A lysine in a loop of the target, a bacterial anti-sigma factor antagonist, is the landmark of this site: the starting antibody Fv meets it with two aromatic rings and a salt bridge. The light chain also covers the neighbouring helices, while the heavy chain reaches across to other loops. Every structure and binding effect described here comes from computation, not measurement.

Target: MKVTTRQVDGVTILDLSGRITLGEGSVQLRDAVRDLLAKGQKQILLNLGDVNYIDSSGIGELVSAFTTVHNQGGDLKLLNLTKKVHDLLQITKLYTVFDIKDDEASAIASFAR

Starting Fv: VH: QVQLQESGPGLVKPSETLSLTCTVSGFSVSDYHLHWVRQAPGKGLEWLGVIDIEEDTNYNTPFTSRLTISVDTSKNQFSLKLSSVTAADTAVYYCARDLQLLLDHWGQGTLVTVSS VL: EIVLTQSPDFQSVTPKEKVTITCRASQSIFFLLHWYQQKPDQSPKLLIKHADELASGIPSRFSGSGSGTDFTLTINSLEAEDAATYYCQQLFFGRLTFGQGTKLEIK

Predicted starting complex, target first:
């Protein structure tokens, strides 16, 4: 999986591309979020627009990232779900757990206090 | 019609390698995550491990050093090898298909007895 | 590791009664808890998906509820064929665990 990082208006954006799966993809997600939290970045937007597949390992890491950021007083939001990921989050009922955005600008604005 | 069927020796000697094959029909082994689960006589279900669609594996902690799960896409099969077996490895072994974080189809199970 | 603890381990029940089985997770698993029924000498059969959704072909007397760490399987009017062992299951982080099982017998 490819991971790139951007900063916009105090929000850290992780642009994810490929698969969040057992092995590399799930480890990359975990490590990226952990590293942001270690640097004090607690307003995190995961851009999933190029993520075409997530497995049980990816779901676990996504939920863990959400829970960990929230427990530290931060916010983690999802952006631009692909159809396959959207359908998975709906059938697993995780769609209602995450804060899911369809537009980057409005997503960034939503972190305002 | 989705089906999974385990096959292999019903008797294995202590210290040897238990080897099982799961033959599937109605789907491709390359399209789903695939699990092995066992059940000792009179006991509960014990997860052994999974192989994913990229052939990466994850094994339950007690089995990490002894377990190998692999897939043969040309035969539409996946397999289990458990080395250095003891009487404690006597169980019914199931293969199962992962659909959206649950095991929606199971094989019939095959009893493997570890005995001299 | 996410541990699933079921209660009770065993229950002797009378037909037509309401039966409740619980499953507790060692940490939040949201709604990602599934229930299986295993009759003697058979493989497990999927019963409830994602806490509360009946699997295909499962009678409406079965229901599931809960989220987070506390989950319940309910059989509203027990039938003789419901004598079985019931397991809860989760799958996070590519690691699957089962509860220890709950055996139901008919009085």
């Amino acid at each position: 999986m490819k991971v790139t990082t951007r900063q916009v208006d105090g929000v850290t954006i992780l642009d994810l591309s490929g698969r969040i799966t057992l092995g590399e993809g799930s480890v990359q997600l975990r490590d990226a979020v952990r590293d942001l939290l270690a640097k004090g970045q607690k307003q995190i937007l995961l851009n999933l627009g190029d993520v075409n597949y997530i497995d049980s390992s990816g779901i676990g890491e996504l939920v863990s990232a959400f829970t960990t950021v929230h427990n530290q007083g931060g916010d983690l939001k999802l952006l631009n779900l692909t159809k396959k990921v959207h359908d998975l989050l709906q059938i697993t009922k995780l769609y209602t757990v995450f804060d899911i955005k369809d537009d980057e600008a409005s997503a960034i604005a939503s972190f305002a206090r | 019609q989705v089906q999974l069927q385990e096959s292999g020796p019903g008797l294995v000697k202590p210290s040897e390698t238990l080897s099982l094959t799961c033959t599937v029909s109605g789907f491709s082994v390359s399209d789903y995550h695939l699990h092995w689960v066992r059940q000792a006589p009179g006991k509960g279900l014990e997860w052994l491990g999974v192989i994913d669609i990229e052939e990466d594996t994850n094994y339950n902690t007690p089995f990490t050093s002894r377990l190998t799960i692999s897939v043969d896409t040309s035969k539409n099969q996946f397999s289990l090898k458990l080395s250095s077996v003891t009487a404690a490895d006597t169980a019914v072994y199931y293969c199962a298909r992962d659909l959206q974080l649950l095991l929606d189809h199971w094989g019939q199970g095959t009893l493997v007895t570890v005995s001299s | 590791e996410i541990v699933l603890t079921q209660s009770p381990d065993f229950q002797s029940v009378t037909p037509k009664e309401k039966v409740t089985i619980t499953c507790r997770a060692s940490q939040s698993i949201f709604f990602l808890l599934h229930w299986y029924q295993q009759k003697p000498d058979q493989s497990p059969k999927l019963l409830i998906k994602h806490a509360d959704e009946l699997a295909s072909g499962i009678p409406s007397r079965f229901s599931g509820s809960g989220s987070g760490t506390d989950f319940t399987l309910t059989i509203n009017s027990l039938e003789a064929e419901d004598a079985a062992t019931y397991y809860c299951q989760q799958l996070f982080f590519g690691r699957l665990t089962f509860g220890q099982g709950t055996k139901l017998e008919i009085k």

Antibody residues carry H: or L: for the heavy or light chain, and target residues have no prefix. Numbering is sequential along each chain. Each mutant is built on, and compared with, the best design so far, the incumbent.

## Mutant 1: L:F92Y

L:F92 in CDR-L3 lies against helical residues I59, G60 and V63. Adding a hydroxyl is predicted to improve binding, and this mutant becomes the incumbent. The tyrosine keeps I59 and G60 but leaves V63, while H:I53 picks up R19. These shifts offer no clear explanation for the gain.

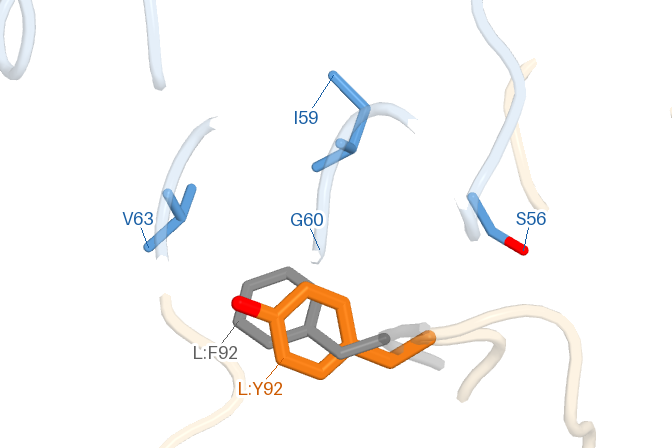
L:F92Y beside S56, I59, G60 and V63, with the old side chain gray, the new one orange and target residues blue. Throughout, dashed lines are the polar contacts of just the one model drawn; the text goes by what most predictions agree on, which may be fewer bonds.

## Mutant 2: H:L101F

H:L101 in CDR-H3 rests on S56. With phenylalanine there, predicted binding is essentially unchanged, so leucine stays. The ring reaches D55, S56, I59, L88 and T92, a reminder that a wider footprint need not be a better one.

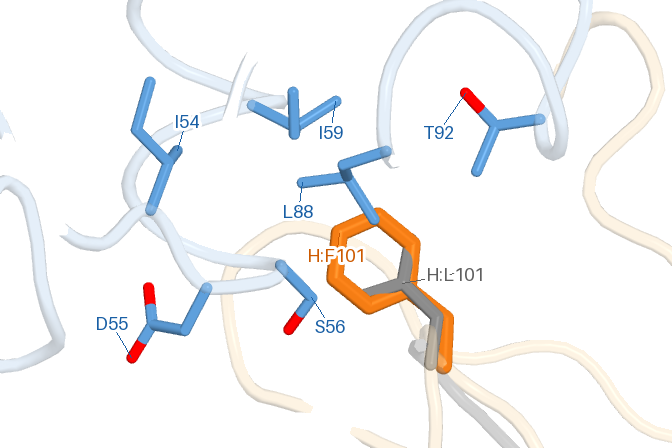
H:L101F among D55, S56, I59, L88 and T92.

## Mutant 3: L:Y92S

Serine replaces the ring that covers I59 and G60. The mutant scores below the incumbent. L:S92 only grazes S56 and G60, and H:H33 loses its hydrogen bond to D55. A hydroxyl without the ring is apparently not enough.

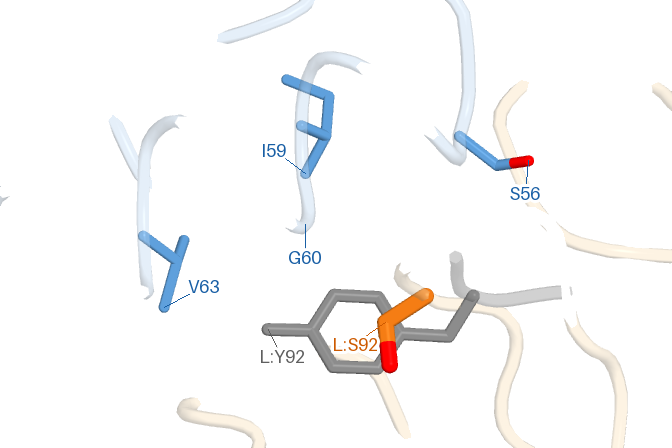
L:Y92S with S56, I59, G60 and V63.

## Mutant 4: H:V50K+H:L101T

H:V50 in CDR-H2 just brushes L22, and H:L101 sits against S56. Mutating both lowers predicted affinity. The lysine packs against L22, but the threonine makes only glancing contacts, and H:Q100 trades I91 for Y53, I54 and S56. Either a charge beside a hydrophobic residue or the smaller CDR-H3 side chain could be responsible.

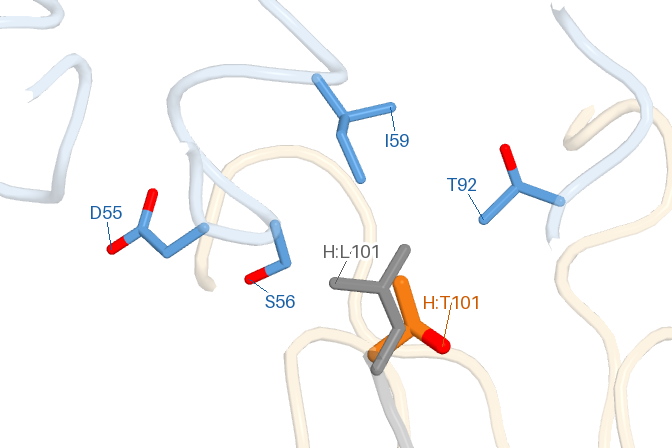
H:L101T near D55, S56, I59 and T92.

## Mutant 5: L:F31H

L:F31 in CDR-L1 leans on K93, the landmark lysine. Histidine scores about level with the incumbent and is not adopted. It keeps the K93 contact, suggesting that a smaller, more polar ring can do the same job.

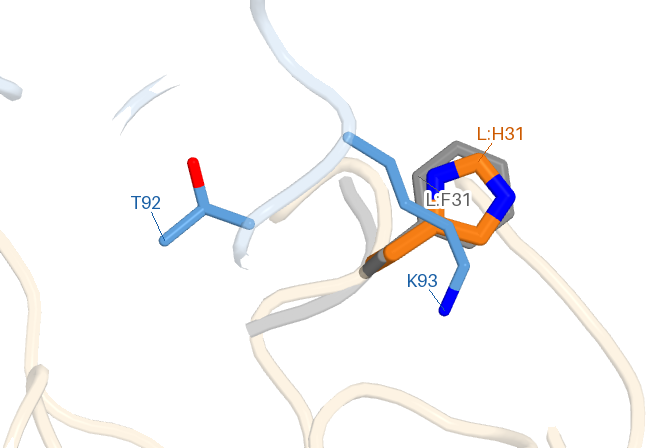
L:F31H next to T92 and K93.

## Mutant 6: H:N58R

H:N58 in CDR-H2 touches L22. Predicted binding is improved with arginine, which is carried forward. It still packs against L22 and now hydrogen-bonds to its backbone, as does H:D52, while H:D56 gains G23. The longer side chain probably helps secure this target loop.

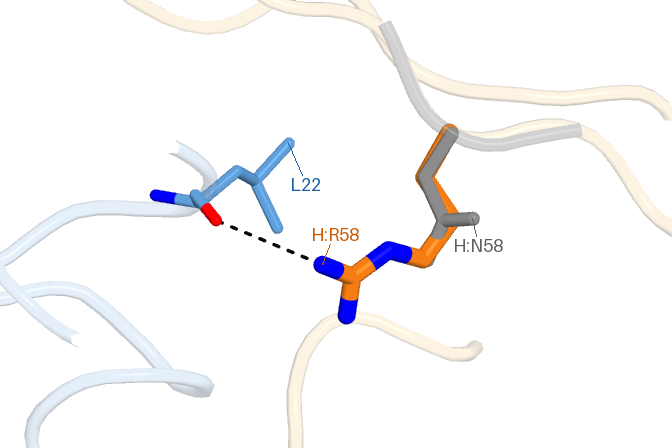
H:N58R alongside L22.

## Mutant 7: L:F31K

Lysine takes the place of the phenylalanine lying on K93. Predicted affinity hardly moves, and the incumbent stands. The contact survives despite the like charges, perhaps because two flexible lysines can touch while holding their tips apart.

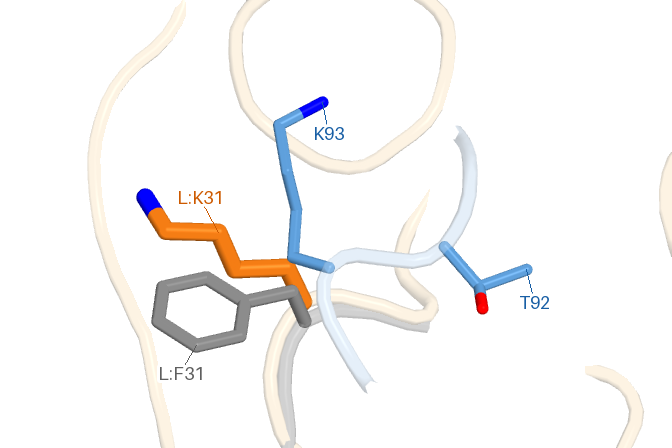
L:F31K with T92 and K93.

## Mutant 8: H:R58V

H:R58, which both packs and hydrogen-bonds at L22, becomes valine. The modelled interface deteriorates. Valine retains the packing, but the bonds from this position and H:D52 to the L22 backbone disappear, as does the H:D56 contact with G23. Hydrophobic contact alone seems a poor substitute.

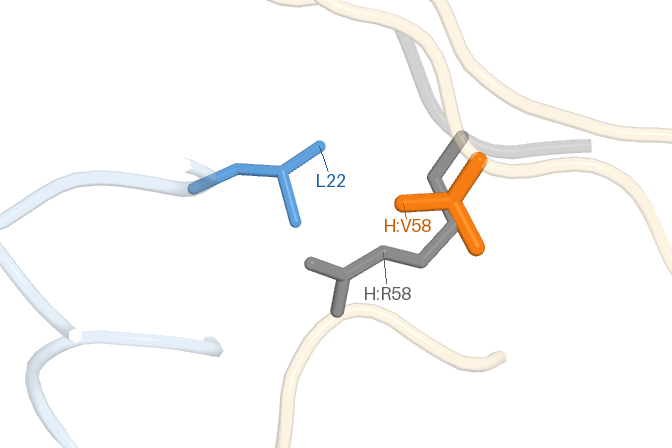
H:R58V beside L22.

## Mutant 9: H:R58I+H:L101Q

This pair replaces the arginine on L22 and the leucine on S56. It scores far below the incumbent. No reliable binding pose emerges, so there are no new contacts to read. Isoleucine cannot supply arginine's side-chain hydrogen bond, but the glutamine may contribute to the loss too.

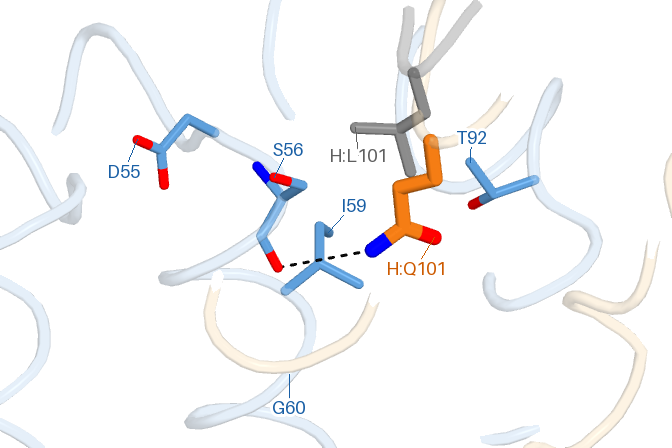
H:L101Q with D55, S56, I59, G60 and T92.

## Mutant 10: H:E54P+L:Y92W

H:E54 in CDR-H2 forms a salt bridge with R19, and L:Y92 covers I59 and G60. Together, the mutations are predicted to impair binding severely. Proline makes no stable contact, H:D52 lets go of L22, and tryptophan lies over G60 and V63. The lost salt bridge and a disturbed CDR-H2 are plausible causes, although the larger ring may share the blame.

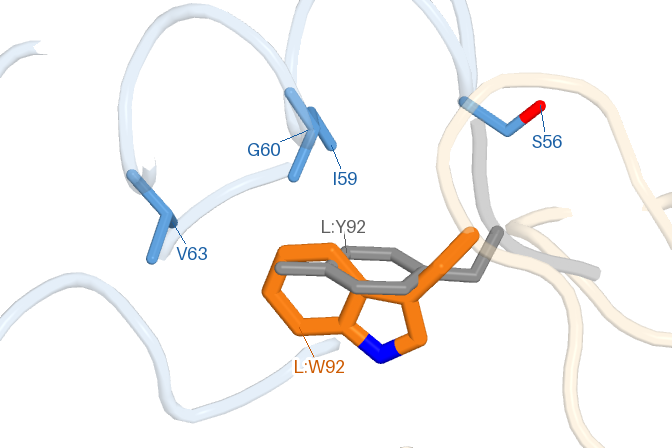
L:Y92W near S56, I59, G60 and V63.

## Mutant 11: L:F31L

The ring against K93 is exchanged for leucine. Predicted binding is reduced. Leucine still touches K93, so the contacts do not explain why it fares worse than histidine or lysine. Its branched shape may simply fit less well.

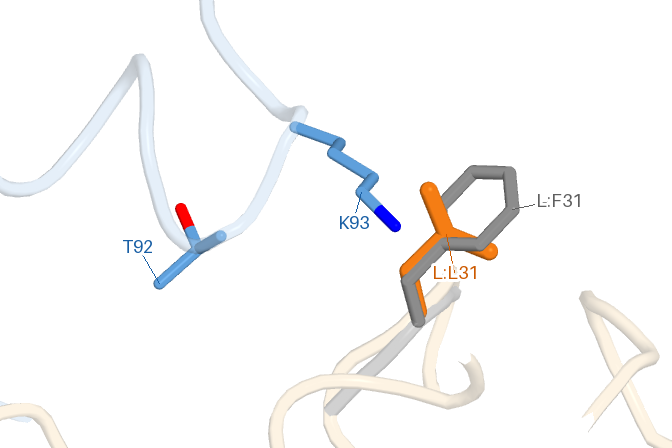
L:F31L beside T92 and K93.

## Mutant 12: H:E54W+L:H50L

H:E54 pairs with R19, while L:H50 in CDR-L2 lies on I91 and T92 and makes a backbone hydrogen bond to K93. Predicted affinity is much lower for the double mutant. Tryptophan spreads over R19, T21 and Y53 without the salt bridge, and leucine gives up I91. Either loss could matter, and a new bridge from L:E53 to K93 evidently does not compensate.

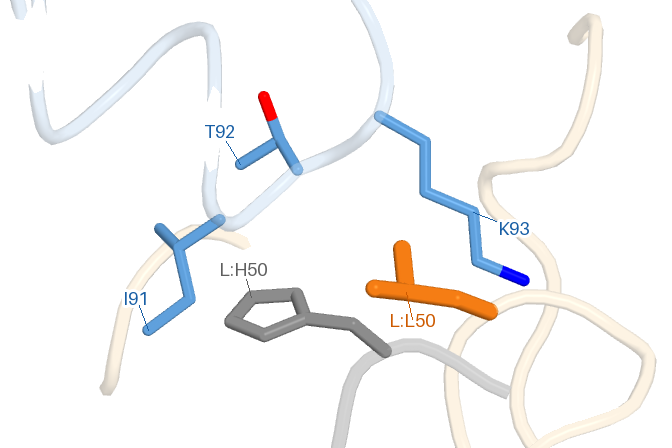
L:H50L with I91, T92 and K93.

## Mutant 13: L:H50W

Here only the histidine on I91 and T92 changes, to tryptophan. This scores below the incumbent. Both contacts and the backbone bond to K93 persist, leaving the drop unexplained, though the bulkier ring may be harder to accommodate.

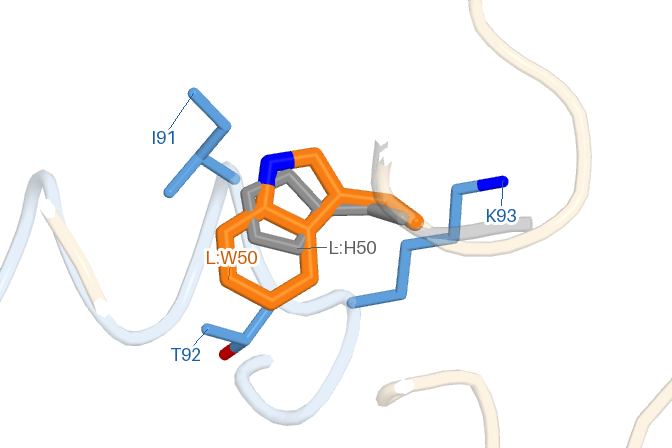
L:H50W next to I91, T92 and K93.

## Mutant 14: L:Y92G

Glycine removes the side chain covering I59 and G60. The modelled interface deteriorates sharply. Only a faint contact with G60 remains, and neighbouring L:F93 exchanges E61 for V63. As with serine, the missing ring is the likely cause, perhaps compounded by a more flexible loop.

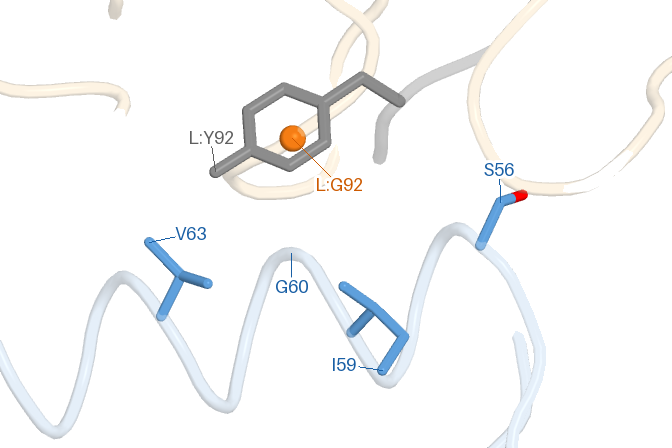
L:Y92G beside S56, I59, G60 and V63.

## Mutant 15: H:H33P

H:H33 in CDR-H1 contacts Y53 and D55, hydrogen-bonding to the latter. With proline, predicted affinity is higher, giving a new incumbent. Proline merely skims Y53, and H:D56 gains L22, so the contacts hardly account for the result. It may favor a suitable loop conformation.

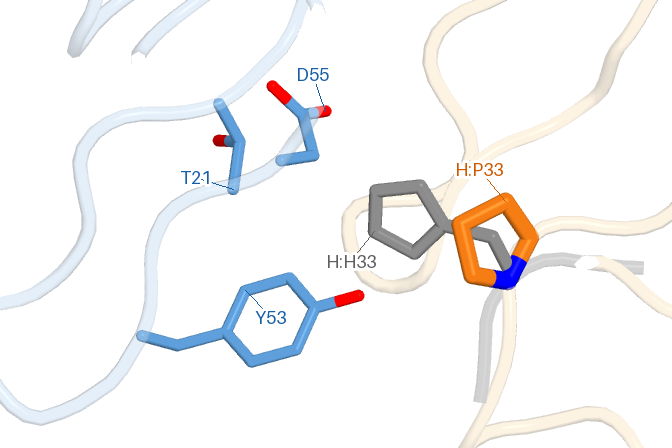
H:H33P near T21, Y53 and D55.

## Mutant 16: H:I53E+L:H50Y

H:I53 in CDR-H2 packs against R19 and Y53, and L:H50 against I91 and T92. Predicted binding is greatly reduced when both change. The glutamate hydrogen-bonds to Y53 but brings negative charge close to D55. The tyrosine keeps the packing but loses the backbone bond to K93, and the backbone bonds from L:F93 and L:G94 to S56 also go. Repulsion and lost hydrogen bonds probably both contribute.

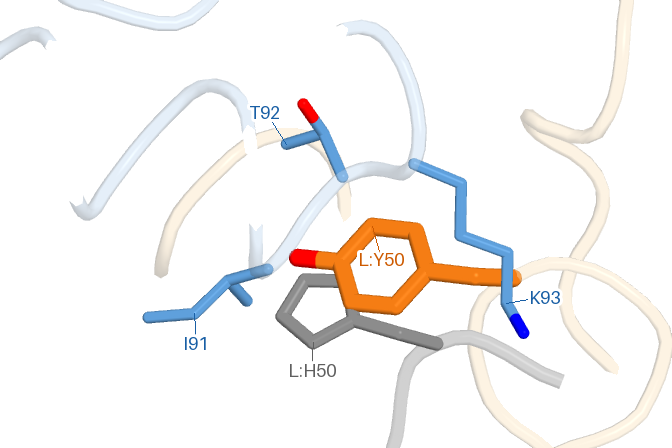
L:H50Y alongside I91, T92 and K93.

## Mutant 17: H:Q100H+H:L101F

In CDR-H3, H:Q100 touches L88 and I91, and H:L101 touches S56. The double mutant scores above the incumbent and replaces it. Histidine keeps I91, while phenylalanine spans D55, S56, I59, L88 and T92. H:L101F alone is neutral on an earlier incumbent, so the gain may reflect the histidine, the pairing or the mutations adopted in between.

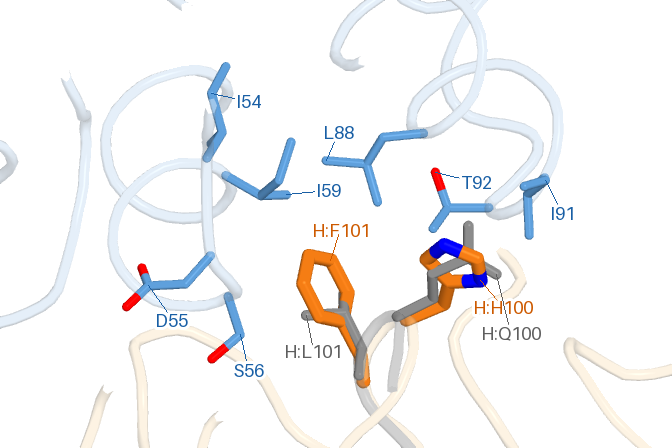
H:Q100H+H:L101F among D55, S56, I59, L88, I91 and T92.

## The resulting design

Mutant 17 is the best overall. It carries H:H33P+H:N58R+H:Q100H+H:L101F+L:F92Y and scores far above the start, with a confidently modelled interface.

Final Fv: VH: QVQLQESGPGLVKPSETLSLTCTVSGFSVSDYPLHWVRQAPGKGLEWLGVIDIEEDTRYNTPFTSRLTISVDTSKNQFSLKLSSVTAADTAVYYCARDLHFLLDHWGQGTLVTVSS VL: EIVLTQSPDFQSVTPKEKVTITCRASQSIFFLLHWYQQKPDQSPKLLIKHADELASGIPSRFSGSGSGTDFTLTINSLEAEDAATYYCQQLYFGRLTFGQGTKLEIK

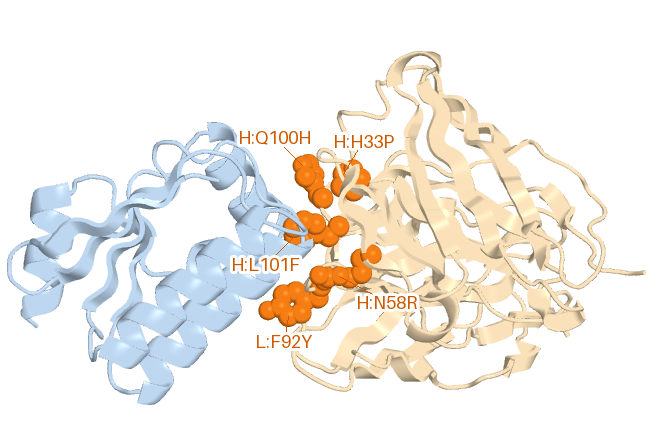
The whole final complex, with the target pale blue, the binder pale orange and side chains that differ from the start as orange spheres.

## What this target wants

On the helical surface, the predictions favor aromatic cover. Tyrosine does best at L:92, over G60, with L:F93 beside it and L:F30 on V63, L94 and V97. The CDR-L3 backbone hydrogen-bonds to S56, and H:H100 and H:F101 are favored as a pair, spanning from S56 to I91 and T92.

Around K93, the best model keeps the L:D52 salt bridge and histidine at L:50. Phenylalanine, histidine and lysine serve about equally at L:31. On the heavy-chain side, the predictions favor proline at H:33 and arginine at H:58 against L22, although the arginine's hydrogen bond is absent from the final model. H:I53 and H:E54 hold R19 and look worth keeping, but they are only ever mutated alongside another residue.

The predictions argue against a small residue at L:92, leucine at L:31, tryptophan at L:50 and valine at H:58. More tentatively, the double mutants warn against threonine or glutamine at H:101 and extra negative charge near D55.